Designing a minibinder against CtrA

A proline, flanked by a lysine and a phenylalanine in a loop, marks this site on CtrA, the cell cycle response regulator from Filomicrobium. The starting design was a three-helix minibinder of 82 residues. Every structure and binding effect described here was computed, and none was measured.

Target sequence: MQILLADDDTATLNFLKHALQGDGHDVSVAEDGNVALEQLTAPGATFALLIADVDMPGLDGITLCQRAATFAADMPILLMSAHHAELERVNGLSNARYEFLLKPFALEDMRAAVQRLLS

Starting binder: MSDEEKEFEQLAEMWAVMLFYARRIRRRGRATEEDLEEAEREMLERALRRAGEDDNPRLIAFYERVAEQFIDQFYKFYRRYQ

Predicted structure:
């Protein structure tokens, strides 16, 4: 499955990319929300899942998801954040299929969420 | 083991150390200087051990770079709980 992974945290990005590739996914990476949005809107873009950190410079992950919902409403989203308080902001995204993980998380929790979202 | 598998093992090990200390800090509700010092020491010690057991310069540099990256990311987490 083609996955877009967005996080400005280089260590997190590197680890999660490798884990998802090891699970057989095709992973594209973005280091900020603006780069992620450019990839999502690129001609011929066909991502099955967006995995995005909430706390990104420029376009944050919640705004990115709101934008994605306007043109890729069927694409599920996995949001990641270090702070539980960000969950309240996500509850306002009424027309997106999404899950949320609190970073850092056990890798099996991410794998389970990805499987649920892609099913 | 392939170089790619060794790289992933280093990443996974650093993530696991970070996860252990983050869970400890969250349970307590605040971080201490000891949490930071222990996590940094653990990441560095594990990276240096891997570097000493390998003779591939690219892998040695990778082990050290990854440890530095995770230490930086853990520090950012730690600051939010001080």

The binder's first helix ran from the target helix carrying F15 and H18 across the loop around that proline, P104. Its third helix reached target D9, A11, D55 and H83.

The first trial made the swaps L11N and Q73M. Binder L11 had rested against target N14, F15 and H18, and Q73 had hydrogen-bonded to target D9. The complex was predicted to form less readily. N11 kept only F15, and M73 just grazed D9 and T12. Lost nonpolar cover, the lost hydrogen bond, or both could be responsible.

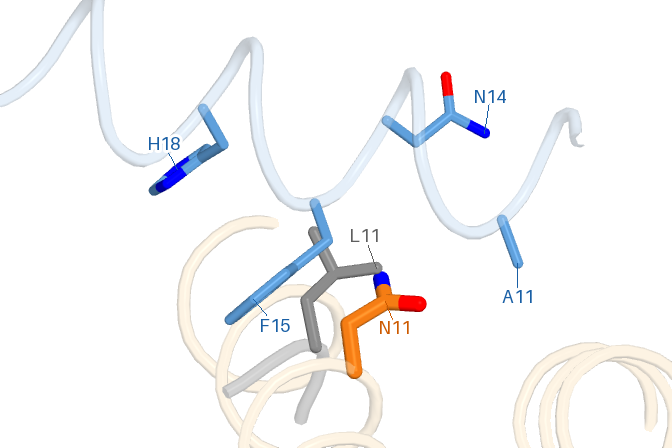
L11N beside target A11, N14, F15 and H18, with the old side chain gray, the new one orange and the target's residues blue. In every panel, a dashed line is a polar contact in that particular model; the description keeps to bonds found in a majority of the models.

The second trial combined A12P and L19W. Binder A12 had brushed target F15, while L19 lay over target P104, F105 and A106. The predicted binding verdict was much worse, with no reliable placement of the binder. Proline may have disrupted the helix, or tryptophan may have crowded the loop.

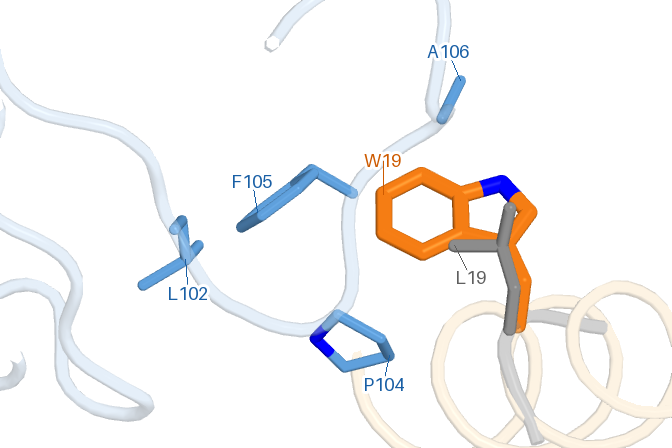
L19W, overlaid on the earlier design's pose, with target L102, P104, F105 and A106.

Next came R26T and F70I. Binder R26 had leaned on target L102 and hydrogen-bonded to the K103 backbone, and F70 had covered target A11. The pair sharply lowered predicted affinity and left the docking uncertain. Both replacements are shorter and branch near the backbone, so either might have fallen short of its partner.

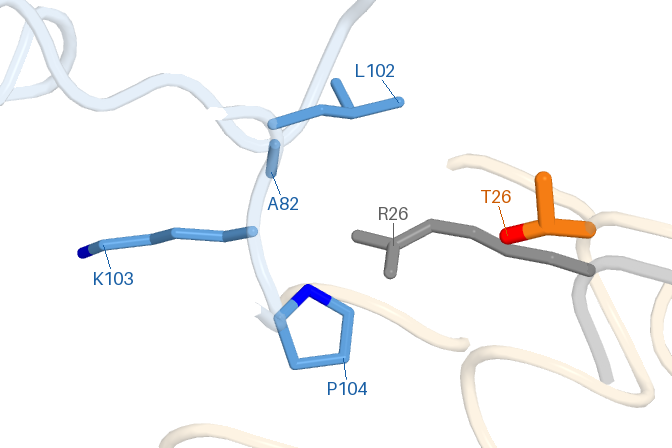
R26T with target A82, L102, K103 and P104.

The fourth trial, I71M, changed a third-helix residue that had no persistent contact with the target. The complex was expected to form more readily, and this became the best design so far. M71 also stayed off the target, but binder Q69 gained a hydrogen bond to target T10, and R26 one to the P104 backbone. Methionine may have resettled the helices, though the contacts offer no direct explanation.

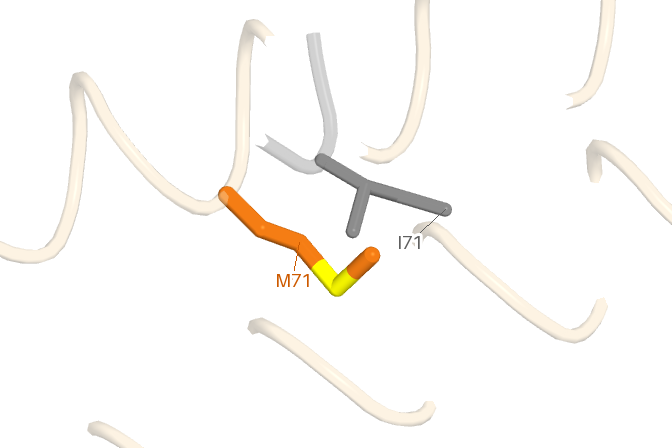
I71M, with no target residue close enough to draw.

L44R and R49A followed, both in the second helix and away from the interface. The computed verdict on binding was steady, and the swaps were not kept. Neither new residue reached the target, which probably explains the indifference.

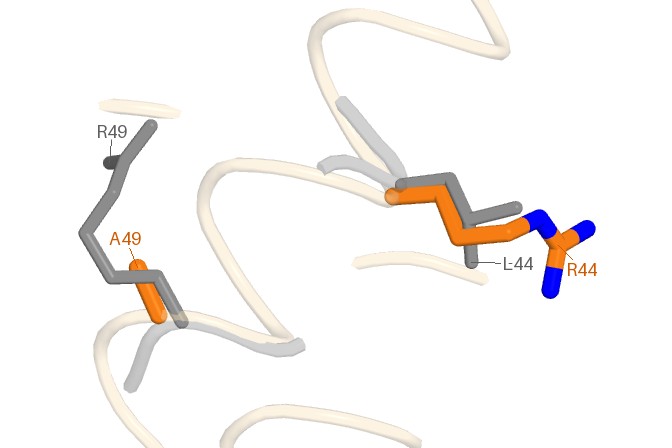
L44R and R49A, with no target residue near enough to show.

The sixth trial paired Q73S with K76R. Binder Q73 by now merely lay against target D9, and K76 had no lasting partner. Together the swaps raised predicted affinity, and both joined I71M in the best design so far. S73 hydrogen-bonded to D9, while R76 formed salt bridges with target D8 and D9. A hydroxyl and a positive charge plausibly suit this acidic patch, although this trial could not separate their effects.

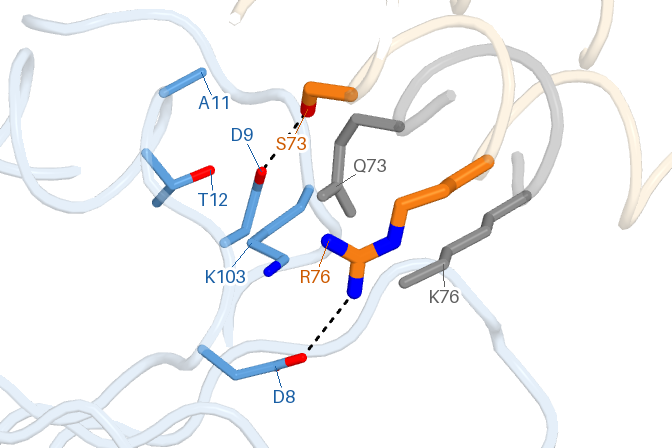
Q73S and K76R with target D8, D9, A11, T12 and K103.

S2T altered a loop residue at the binder's N-terminus, clear of the target. The complex was predicted to form about as readily, and serine stayed. Threonine found no partner there either.

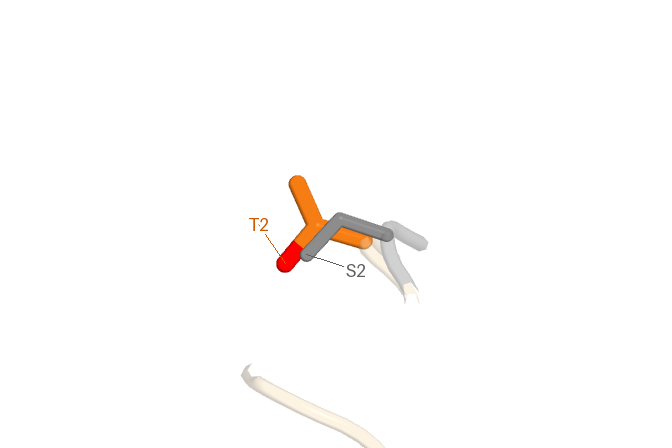
S2T, with no target residue within drawing range.

The eighth trial was F70L alone, at the binder ring covering target A11. Modelled binding worsened greatly. Leucine still touched A11, but binder L11 lost target H18, R26 traded its hydrogen bond to the target A82 backbone for one to P104, and Q69 stopped resting on target T10. The broad ring probably seats the binder in a way leucine cannot, which might also account for the third trial.

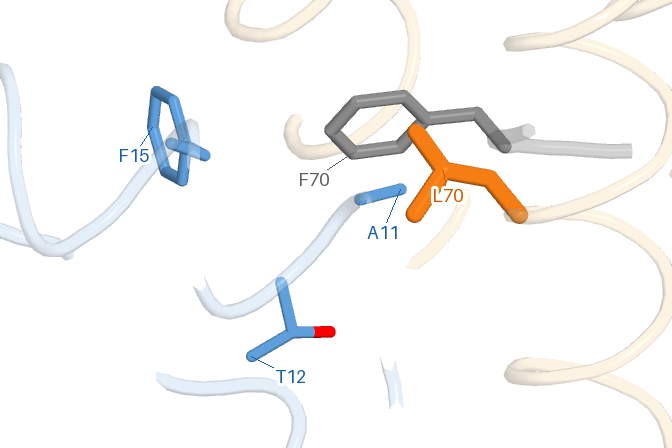
F70L with target A11, T12 and F15.

W15V and L19M came next. Binder W15 had spanned target T12, F15, P104 and F105 and hydrogen-bonded to the F105 backbone, with L19 beside it on the loop. The swaps cut predicted affinity severely, and no dependable complex emerged. Valine has neither the indole's breadth nor its hydrogen-bond donor, a likely cause, though L19M may have contributed.

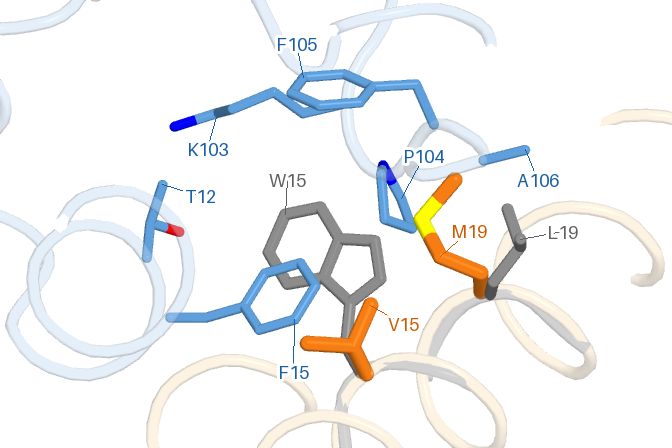
W15V and L19M, overlaid on the earlier design's pose, with target T12, F15, K103, P104, F105 and A106.

The tenth trial coupled W15V with R26D. Besides the tryptophan's contacts, this involved binder R26, which lay along target L102 and bonded to the A82 and K103 backbone. The complex was predicted to form far less readily, again without a settled position. Aspartate cannot donate to backbone carbonyls as arginine does. The shared W15V was a suspect in both trials, but it was never tested alone.

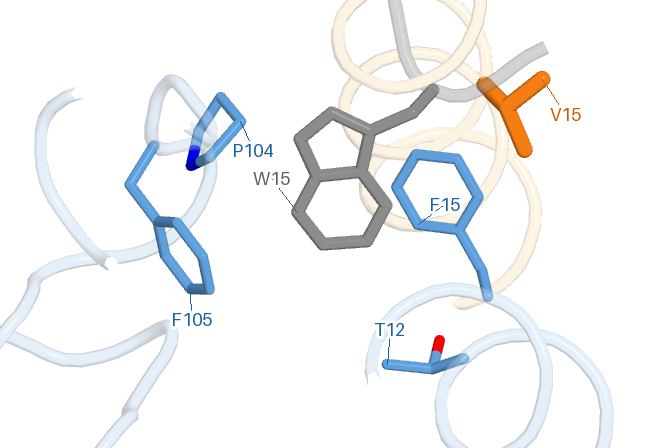
W15V with target T12, F15, P104 and F105.

F8M replaced the binder ring lying against target F15, H18 and A19. The predicted verdict was essentially unchanged, and phenylalanine remained. Methionine reached the same residues, suggesting that this spot needs nonpolar bulk but not necessarily a ring.

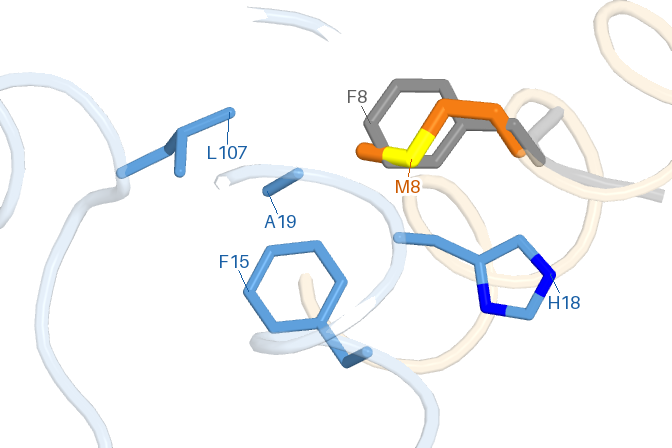
F8M with target F15, H18, A19 and L107.

The twelfth trial added R26G to F8M, changing the binder's contacts with target A82, L102 and K103 as well as those around F15. This lowered computed affinity. M8 held its partners, but G26 lost the target and binder M18 slipped off P104. Since F8M alone was neutral, R26G was the likely cause, through lost hydrogen bonds or a looser helix.

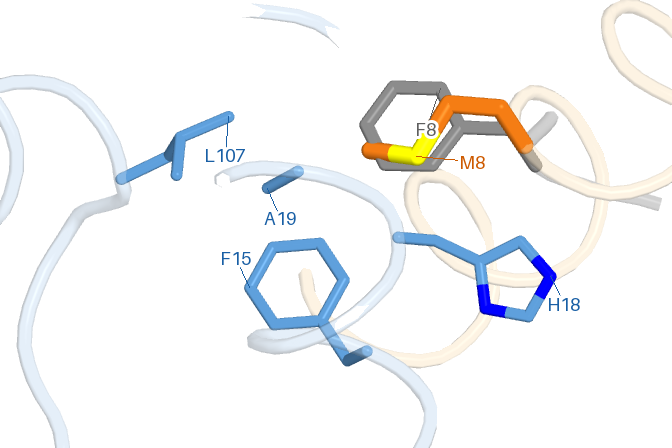
F8M, in the variant also carrying R26G, with target F15, H18, A19 and L107.

F70I and S73N then changed the binder residues that covered target A11 and hydrogen-bonded to target D9. The complex was expected to form much less readily. I70 still touched A11, and N73 bonded to both D9 and target T12. The surrounding contacts shifted just as they had with F70L, which points toward the missing ring without clearing asparagine.

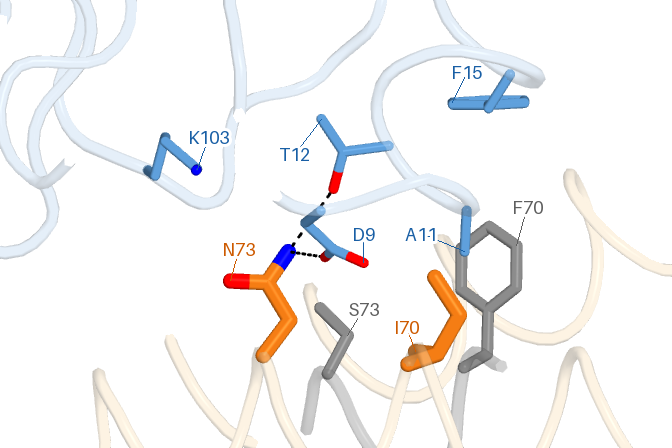
S73N and F70I with target D9, A11, T12, F15 and K103.

The fourteenth trial, R76K, reverted the binder arginine that bridged target D8 and D9. Predicted binding held steady, and arginine was retained. Lysine kept the salt bridge to D9 alone. Either positive side chain seemed adequate, so Q73S probably supplied much of the sixth trial's gain.

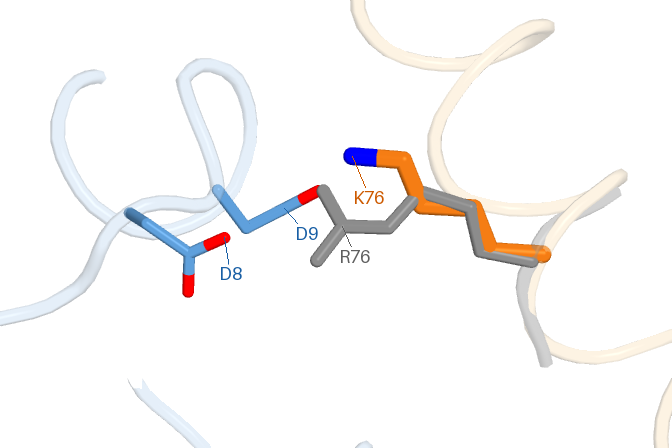
R76K with target D8 and D9.

F77M exchanged a binder ring that only skimmed target A82, K103 and P104. It left modelled affinity about the same and was not adopted. Methionine skimmed the same residues, so the ring apparently contributed little in this design.

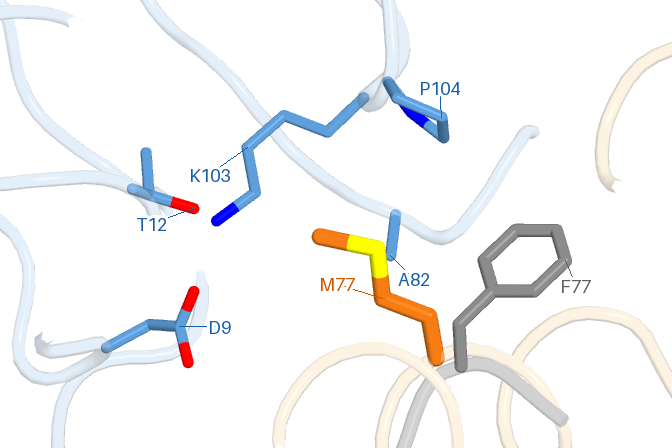
F77M with target D9, T12, A82, K103 and P104.

The sixteenth trial made T32I in a binder loop and A67L in the third helix, neither position being in regular contact with the target. The complex was predicted to form more readily, and both swaps entered the best design so far. The new side chains stayed off the interface, yet binder F77 settled against target A82, and binder Y81 bonded to the A82 backbone and leaned on target H83. Added nonpolar bulk may have repositioned the third helix, but neither swap could be credited alone.

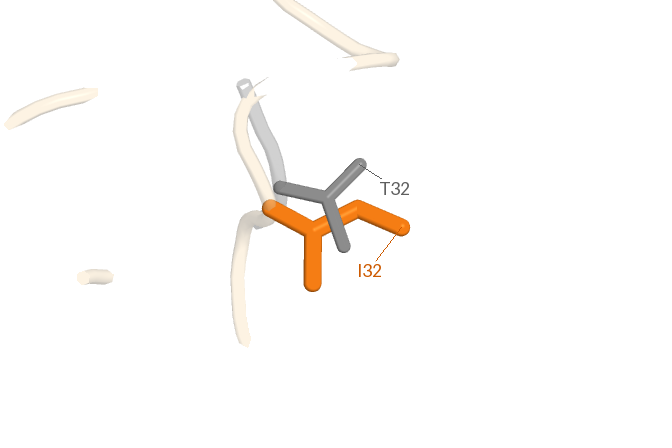
T32I, with no target residue close enough to appear.

F70Y and F77W enlarged the binder rings resting on target A11 and on target A82 and P104, respectively. The computed binding verdict was far worse. Y70 gained a hydrogen bond to the A11 backbone, but W77 lost P104, binder R26 lost its bond to A82, and Y81 left H83. Either larger side chain may have pushed the binder out of register.

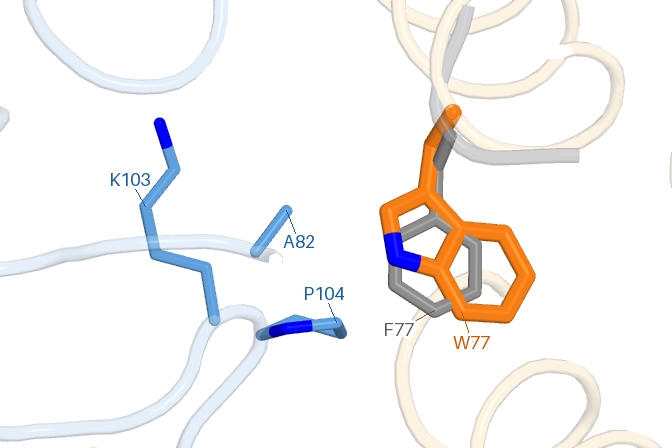
F77W with target A82, K103 and P104.

The best design overall came from the sixteenth trial and carried T32I, A67L, I71M, Q73S and K76R. It was predicted to bind far better than the start, with a confidently modelled interface.

Final binder: MSDEEKEFEQLAEMWAVMLFYARRIRRRGRAIEEDLEEAEREMLERALRRAGEDDNPRLIAFYERVLEQFMDSFYRFYRRYQ

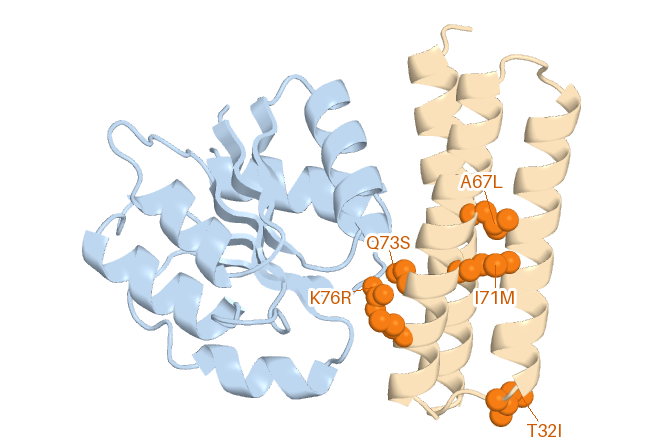
The final complex, with the target pale blue, the binder pale orange and the side chains that differ from the start as orange spheres.

The predictions favor a nonpolar first-helix face over target F15 and the P104 loop, with binder W15 at its center, leucines at 11 and 19, and phenylalanine or methionine at 8. They favor arginine at binder 26, reaching the target backbone, and phenylalanine at 70 over target A11, the clearest single requirement. Target D9 appears to suit serine at binder 73 and a positive charge at 76, while 77 tolerated phenylalanine or methionine. Nonpolar swaps behind the interface also helped in the models. The changes to avoid are replacing F70 with a branched aliphatic residue and shortening R26, along with, on evidence from paired swaps only, shrinking W15, making L11 polar, putting proline in the first helix, or enlarging residues 19, 70 and 77.